Mutations in a nanobody designed against archaeal elongation factor 1-beta

The nanobody covered a helical surface of archaeal elongation factor 1-beta and its adjoining loops, where acidic side chains surround a small hydrophobic patch. Every structure and outcome here was computed, and no binding was measured.

Target sequence: MGIAAVKIKIMPTSPEVDLERIEETAKELVESMGGKNCNFEEEPIAFGLKAIIAFFAWPEELELEDLEDSLNSIEDVSSIQVIDMRRALG

Starting nanobody, numbered sequentially along the chain: QVQLVESGGGLVQAGGSLRLSCAASGFTKPILVMAWYRQAPGKEREWVAAIPSIGRSPKYADSVKGRFTISRDNAKNTVYLQMNSLKPEDTAVYYCYVLSTSKYWGQGTQVTVSA

A model of the two together, with the target as the first chain:
């Protein structure tokens, strides 16, 4: 059973959004849907707005679309973009 | 107020079946995931199965694939776990889990599988 290393960019709706709350919810979504080792970095975009970059391991046989849609439904999230997905080999 | 009401646990012989239910009420924000976890005596709580509100593709731990089925009734906001071909190793307290703006846990329902 193969594992993918996934990066997802999460765009908040405004610079005033509580990034930690979004990160906590995103972590729980990833891990409760079968992902592992979910971590985050914050990337400045412009004028105080920051993107959240989620990194996690995801089973290759699982469709990612359900997770993307769930992440997009988090309060104060404007968009979700898968920015990297590669096979994690031993 | 948020409530999770679990039911359906009990004592069953190996090879038997049980159906767990968890009715969720009092949520004012969208529910994102409904799931089941379990904890056997002396062990850490472990993930069993989950169903997201969007897409609804069920996810299962390897140890229960093919034997357990998670499902959800949207009208009742209730998640179910149909447990077939039960083994003594399935003995545990089963916890309902709901993710919304926060994570919420039920009080647990005991499942005991005798040899």
């Amino acid at each position: 059973m193969g594992i993918a290393a996934v990066k997802i960019k999460i765009m908040p709706t405004s610079p005033e959004v509580d990034l930690e709350r979004i990160e906590e919810t995103a972590k729980e979504l990833v891990e409760s849907m079968g992902g592992k080792n979910c971590n985050f970095e914050e990337e400045p975009i412009a004028f105080g707005l920051k993107a959240i970059i989620a990194f996690f391991a995801w089973p290759e046989e699982l469709e990612l679309e359900d997770l993307e849609d769930s992440l997009n439904s988090i309060e104060d999230v404007s968009s979700i973009q898968v920015i990297d997905m590669r096979r994690a080999l031993g | 107020q948020v409530q999770l009401v679990e039911s359906g646990g009990g004592l069953v012989q190996a090879g038997g079946s049980l159906r767990l239910s968890c009715a969720a009420s009092g949520f004012t924000k969208p529910i994102l995931v409904m799931a089941w976890y379990r904890q056997a005596p002396g062990k850490e709580r472990e993930w069993v199965a989950a169903i997201p509100s969007i897409g609804r593709s069920p996810k299962y731990a390897d140890s229960v694939k093919g034997r357990f089925t998670i499902s959800r009734d949207n009208a009742k906001n209730t998640v179910y776990l149909q447990m077939n071909s039960l083994k003594p190793e399935d003995t545990a307290v089963y916890y309902c889990y709901v993710l919304s703006t926060s994570k919420y846990w039920g009080q647990g329902t005991q499942v005991t599988v005798s040899a």

Initially, the binder's Leu32, Val33, Pro52, Lys59 and Leu99 lay against the patch of target Leu29, Met33 and Leu62. Binder lysines 29, 59 and 103 formed salt bridges with target Glu75, Asp66 and Glu28, respectively. Each trial mutated the baseline, meaning the best design up to that point.

In trial 1, Lys59Val + Thr101Ser was predicted to help binding. In CDR2, Val59 gave up the salt bridge to target Asp66 but still rested on target Met33 and Leu62, while CDR3 position 101 lost a marginal contact with target Glu75. The bridge thus appeared dispensable, perhaps because this site suits a nonpolar side chain. Both mutations entered the baseline.

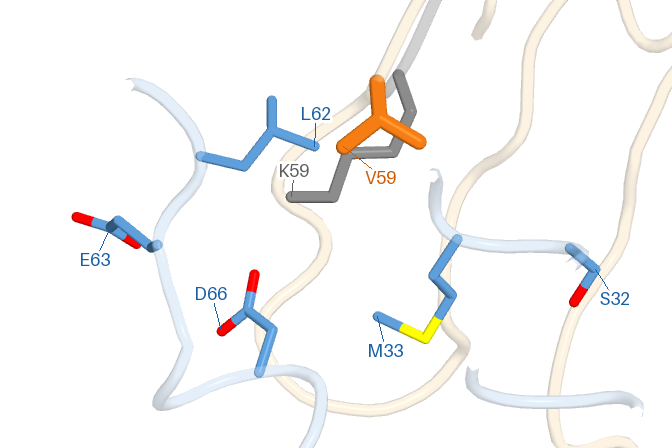
Lys59Val near target Met33, Leu62 and Asp66, with the old side chain gray, the new one orange and target residues blue. The close-ups each come from a single predicted structure, whose polar contacts are dashed; only those that persist from model to model count as bonds in the text.

In trial 2, Val33Tyr + Gly55Lys + Ser57Asn + Lys103Asn gave weaker predicted binding than the baseline. The binder docked differently: CDR1 position 33 left target Met33 for Thr13 and Leu49, and the bonds from binder positions 57 and 103 to target Asp66 and Glu28 disappeared. Tyrosine may have been too bulky for the original site.

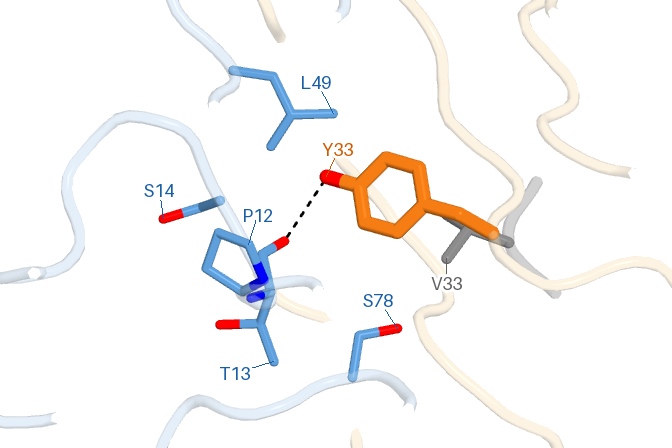
Val33Tyr near target Thr13 and Leu49, with the old binder laid onto the new pose.

In trial 3, Gly55Ser + Tyr97Asp strongly disfavored complex formation in the prediction, and no reliable pose emerged. In CDR3, Tyr97 had hydrogen-bonded to target Glu28 and touched Ser32, whereas Gly55 had only grazed target Asp66. An aspartate facing Glu28 would be expected to repel it.

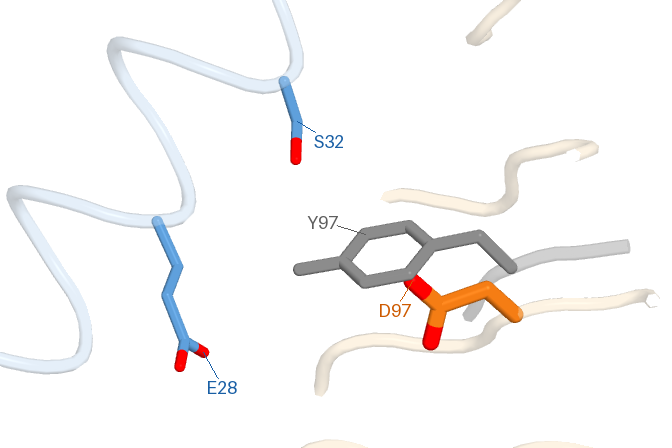
Tyr97Asp with target Glu28 and Ser32.

Once Ile54Val + Ser57His was introduced in trial 4, the modelled interaction strengthened. Within CDR2, Val54 preserved the contact with target Asp69. His57 kept serine's backbone and side-chain hydrogen bonds to target Asp66 and also packed against it, so the ring plausibly added contact without sacrificing polar bonding. The pair was carried forward.

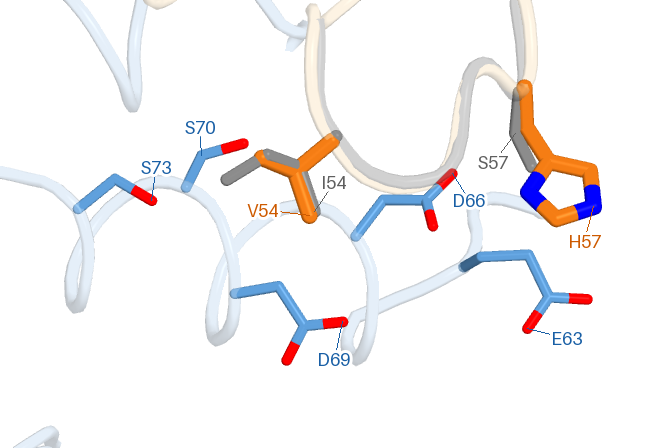
Ile54Val + Ser57His near target Asp66 and Asp69.

With Lys29Asp + His57Thr + Val59Lys + Lys103Ala in trial 5, predicted affinity fell sharply. The binder lost its salt bridges to target Glu75 and Glu28, and Thr57 still bonded to target Asp66 but no longer packed against it. Lys59 regained its bridge to Asp66 while leaving target Met33, which apparently could not offset the losses.

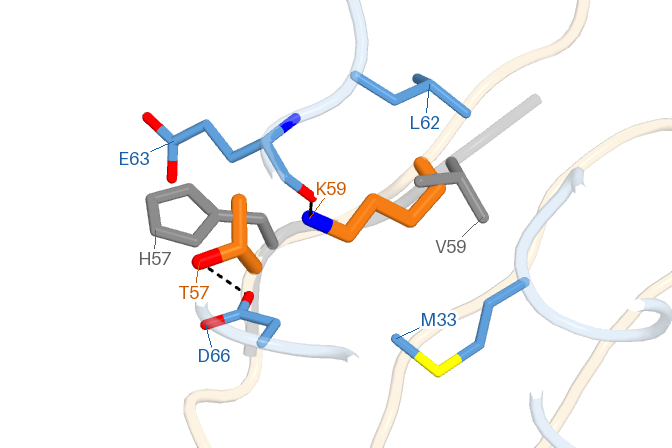
Val59Lys + His57Thr near target Met33, Glu63 and Asp66.

In trial 6, Val59Tyr + Ser101Asn was predicted to hurt binding severely, leaving no dependable pose. Val59 had covered target Met33 and Leu62, and Ser101 had brushed target Thr25. The larger side chains may not have fitted this baseline, but the contacts did not establish a cause.

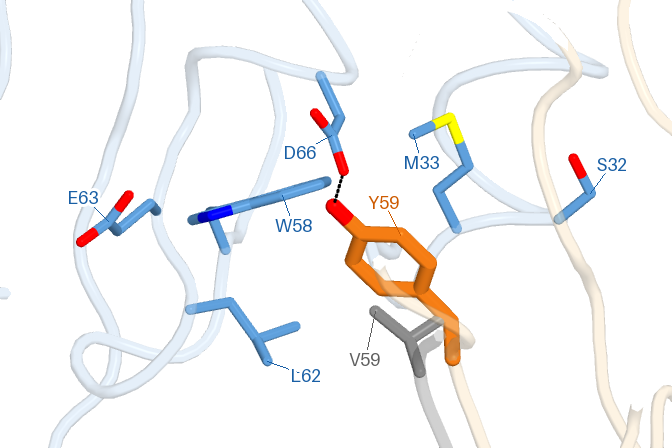
Val59Tyr with target Met33, Leu62 and Asp66.

Judged against the baseline, Pro30Arg + Val33Leu + Ala50Gly + Val59Tyr conferred greatly improved predicted binding in trial 7. In CDR1, Arg30 reached target Ser73, and Leu33 added target Ser32 to its contacts with Leu29 and Met33. Tyr59 covered target Met33 and Leu62 while hydrogen-bonding to Asp66, serving both the hydrophobic patch and its acidic edge. The binder's framework Tyr37 also gained a hydrogen bond to target Ser32.

Given trial 6, the value of Tyr59 seemed to depend on its surroundings. Gly50, in slight contact with target Ser32, may have made room for the ring, although this was not tested separately. All four mutations joined the baseline.

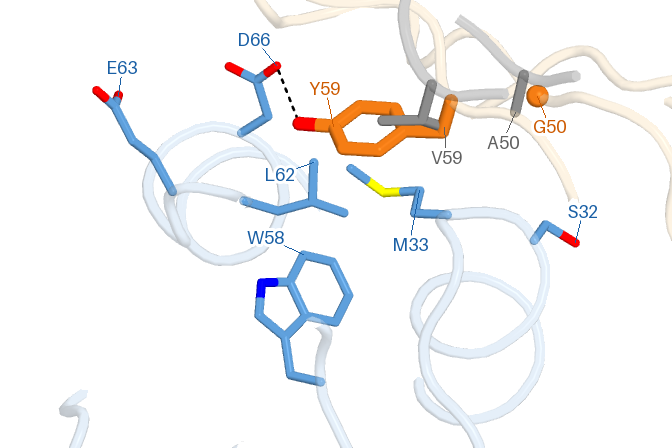
Val59Tyr + Ala50Gly near target Ser32, Met33, Leu62 and Asp66.

In trial 8, Gly50Pro + Tyr59Phe heavily disfavored the modelled complex. Lacking a hydroxyl, Phe59 lost the bond to target Asp66. Pro50 pressed on target Ser32, and the binder's framework Trp47 lost its packing against target Ser32, Met33 and Gly34, suggesting crowding.

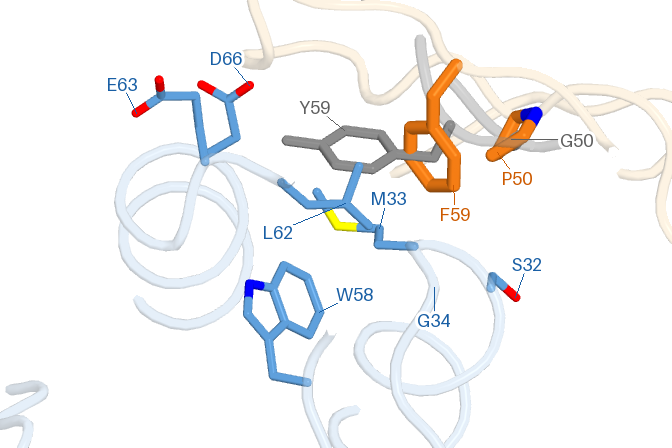
Tyr59Phe + Gly50Pro near target Ser32, Met33, Gly34 and Asp66.

Once Arg30His + Leu33Thr was introduced in trial 9, the computed interaction weakened greatly. His30 scarcely reached target Ser73, and the shorter, more polar Thr33 retained only target Leu29. Binder Leu32 and Tyr37 also lost contacts, as though the patch were no longer adequately filled.

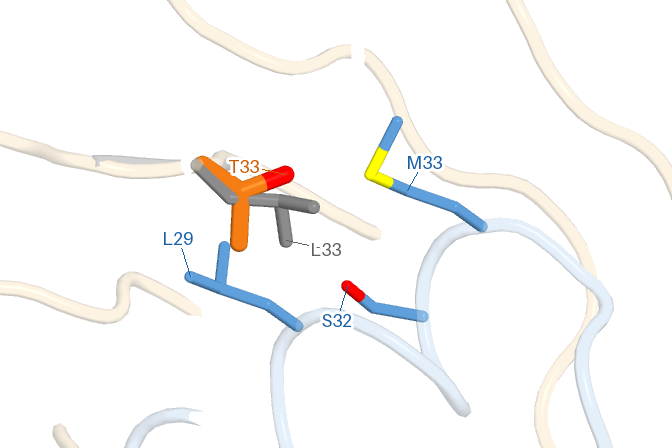
Leu33Thr with target Leu29, Ser32 and Met33.

With Arg30Pro + Gly55Asp + Tyr97Gly + Lys103Thr in trial 10, predicted affinity dropped steeply, and docking was uncertain. The mutations removed the arginine touching target Ser73 and both side chains bonded to target Glu28. They also placed an acid near target Asp66, a further likely penalty.

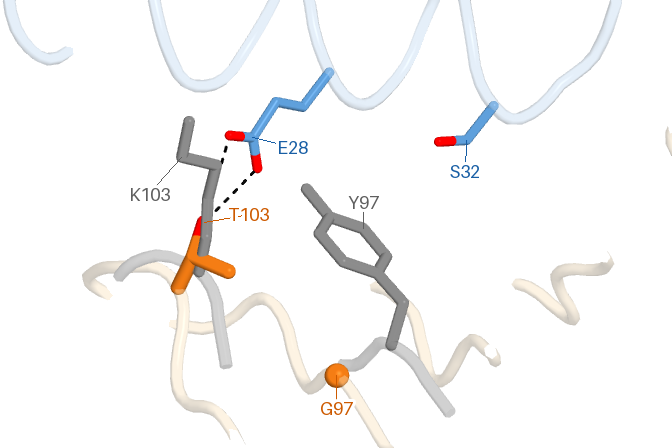
Lys103Thr + Tyr97Gly with target Glu28 and Ser32.

In trial 11, Leu33Asn + Gly50Ala + Pro52Leu + Leu99Met was predicted to harm binding greatly, with no trustworthy pose. Binder Leu33 and Pro52 had met target Met33, and Leu99 had covered target Thr25, Glu28 and Leu29. A polar asparagine probably suited the patch poorly, though any of the four could have contributed.

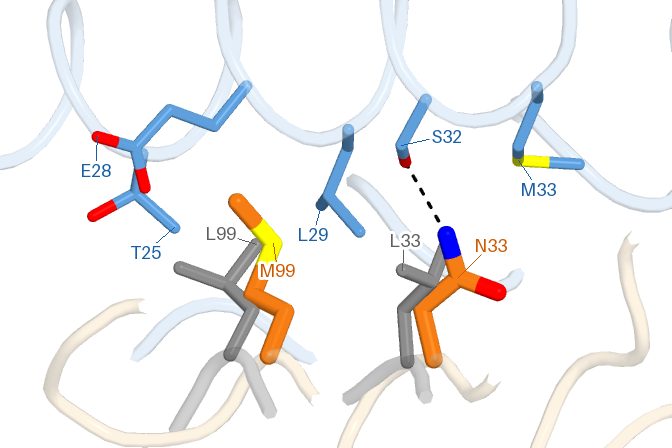
Leu99Met + Leu33Asn with target Thr25, Leu29 and Met33.

In trial 12, Gly55Ile + Tyr59Phe gave far poorer predicted binding than the baseline, and the binder could not be placed reliably. The hydroxyl bonded to target Asp66 was again removed, while a branched side chain replaced a glycine that may have let CDR2 bend beside that aspartate.

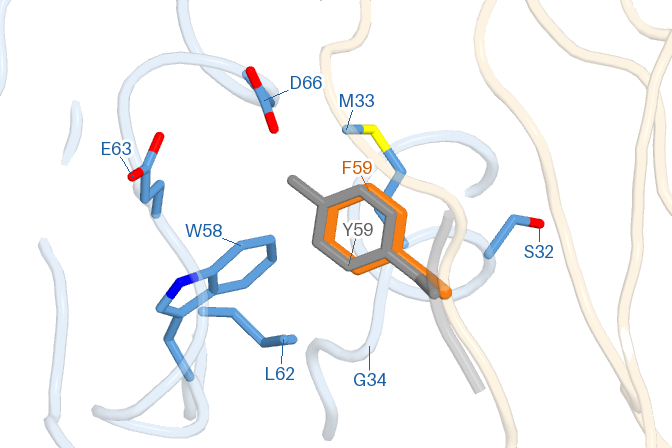
Tyr59Phe with target Met33, Leu62 and Asp66.

In trial 13, Leu32Ile + Leu33Phe + Gly50Asn + Arg56Ser strongly disfavored predicted complex formation, and the pose was unresolved. Both binder leucines had touched target Leu29, while Gly50 and Arg56 had made only slight contacts. Reshaping the leucines and enlarging position 50 may have spoiled a close fit.

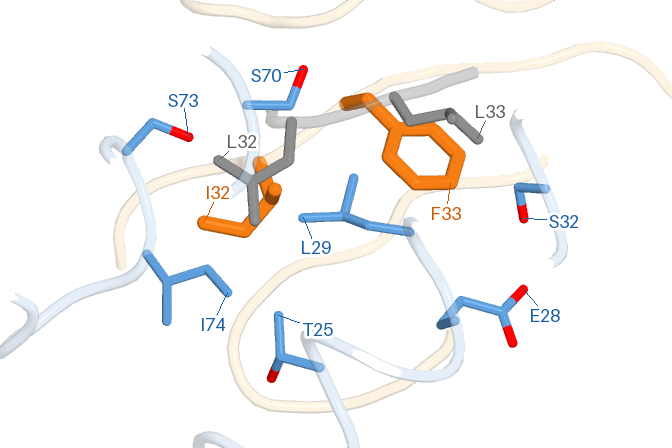
Leu32Ile + Leu33Phe with target Leu29, Ser32 and Ser73.

Once Pro52Val + Tyr59Asp was introduced in trial 14, the modelled interaction became much weaker. Val52 still touched target Met33, but Asp59 lost all of tyrosine's contacts and merely grazed target Ser32. The binder shifted, lifting its Leu33 off the patch, possibly through repulsion between Asp59 and target Asp66.

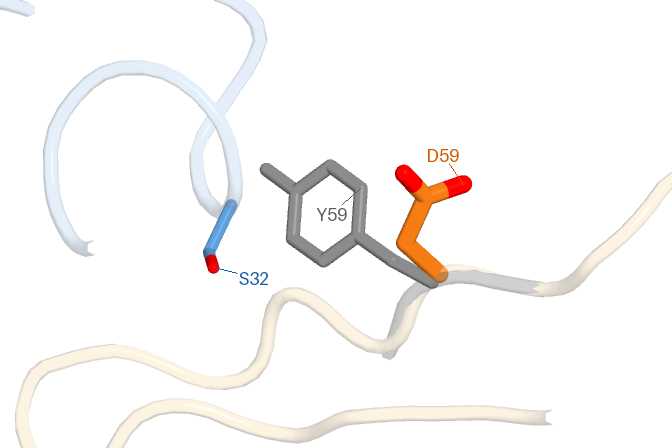
Tyr59Asp near target Ser32, with the old binder laid onto the new pose.

With Gly50Tyr + Arg56Asp + Tyr97Arg + Lys103Arg in trial 15, computed affinity fell a long way, and no credible pose remained. The arginines replaced both partners of target Glu28. Although their charge suited it, they came with a large ring near target Ser32 and an acid near target Asp66, either of which could have been disruptive.

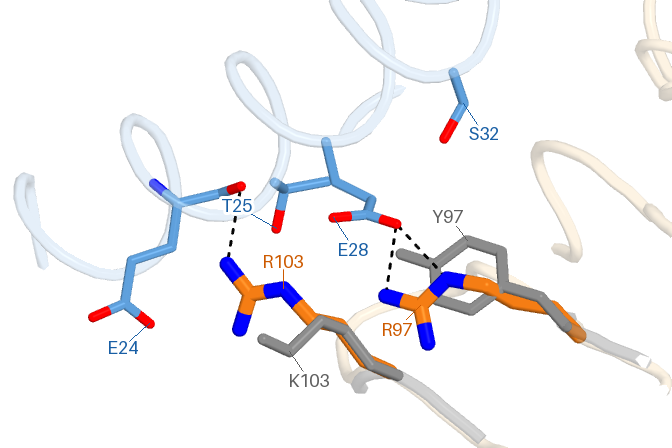
Lys103Arg + Tyr97Arg with target Glu24 and Glu28.

In trial 16, Leu33Phe + Tyr59Lys was predicted to impair binding severely. Phe33 lost target Leu29, and Lys59 only skimmed target Met33 and Leu62 without bridging to Asp66. Binder Tyr37 and Trp47 lost their hydrogen bonds to target Ser32, suggesting that the framework no longer seated closely.

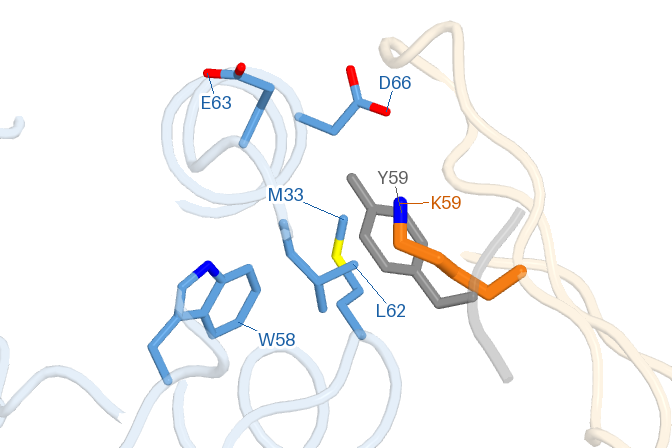
Tyr59Lys with target Met33, Leu62 and Asp66.

Judged against the baseline, Ser53Ile + Arg56Gly + Ser100Thr + Ser101Asn conferred improved predicted binding in trial 17. Ile53 made no persistent contact, while Gly56 and Thr100 only brushed target Asp66 and Thr25, respectively. Asn101, previously part of trial 6, formed a new hydrogen bond to target Glu75, and binder Pro52 gained contact with target Asp66. These additions plausibly explained the gain, and all four mutations were kept.

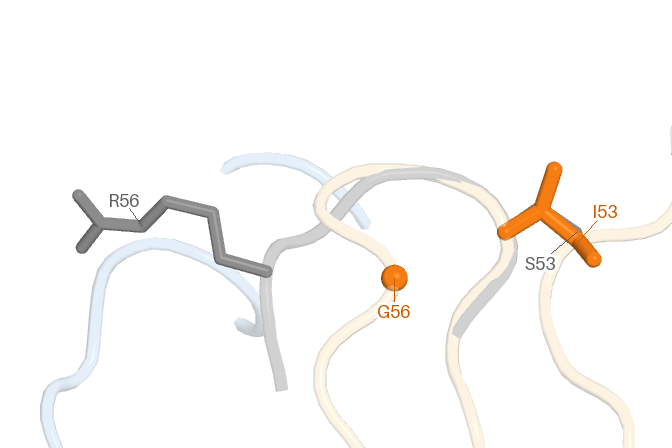
Arg56Gly + Ser53Ile, with the old binder laid onto the new pose and no target residue close enough to draw.

In trial 18, Lys29Arg + Leu33Glu + Tyr59Phe + Leu99Thr strongly disfavored the predicted complex, and no pose was dependable. Arg29 preserved the charge facing target Glu75, but Glu33 and Thr99 replaced leucines that had covered target Leu29, and Phe59 lacked the hydroxyl for target Asp66. Burying a glutamate on the patch would probably be especially costly.

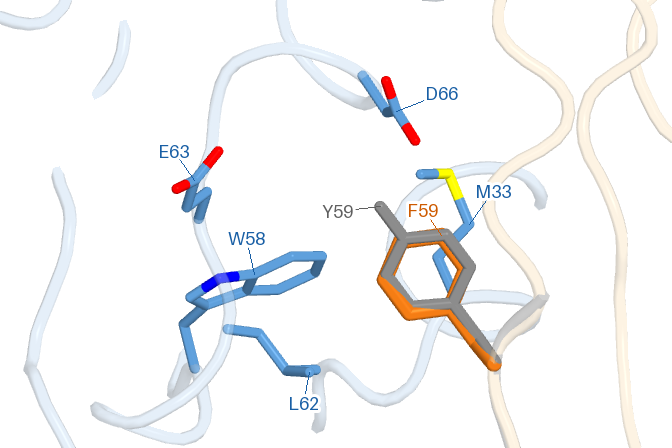
Tyr59Phe near target Met33, Leu62 and Asp66, with the variant laid onto the earlier design's pose.

The best design overall came from trial 17 and combined the mutations of trials 1, 4, 7 and 17. It had a confidently modelled interface and far better predicted binding than the starting nanobody.

Final sequence: QVQLVESGGGLVQAGGSLRLSCAASGFTKRILLMAWYRQAPGKEREWVAGIPIVGGHPYYADSVKGRFTISRDNAKNTVYLQMNSLKPEDTAVYYCYVLTNSKYWGQGTQVTVSA

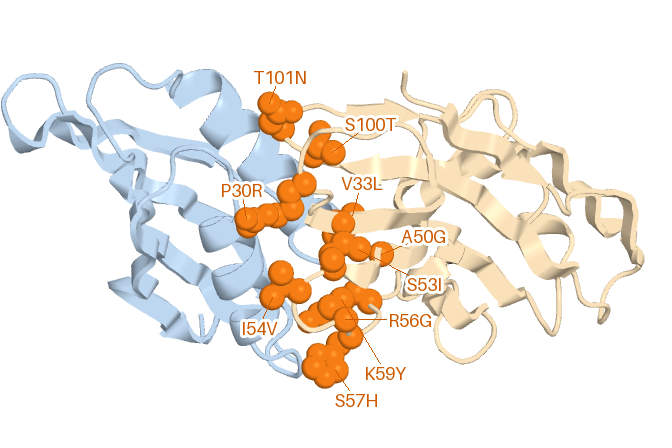
The final complex, with the target pale blue, the binder pale orange and side chains that differ from the start as orange spheres.

Although no mutation was tested alone, the predictions favored a closely fitted hydrophobic center. Binder leucines 32, 33 and 99 covered target Leu29, while Leu33, Trp47, Pro52 and Tyr59 enclosed target Met33. Tyrosine suited position 59 when accompanied by Leu33 and a glycine at 50, offering a ring for the patch and a hydroxyl for its edge. Framework Tyr37 and Trp47 supplied hydrogen bonds to target Ser32.

Around this center, the predictions favored hydrogen-bond donors and positive charges facing the target's acids: binder His57 and Tyr59 for Asp66, Tyr97 and Lys103 for Glu28, Lys29 and Asn101 for Glu75, and Lys65 for Glu61. They disfavored designs with acidic side chains facing this rim, polar or aromatic residues at binder position 33, enlargement of Gly50, or loss of the Tyr59 hydroxyl or the bonds to target Glu28.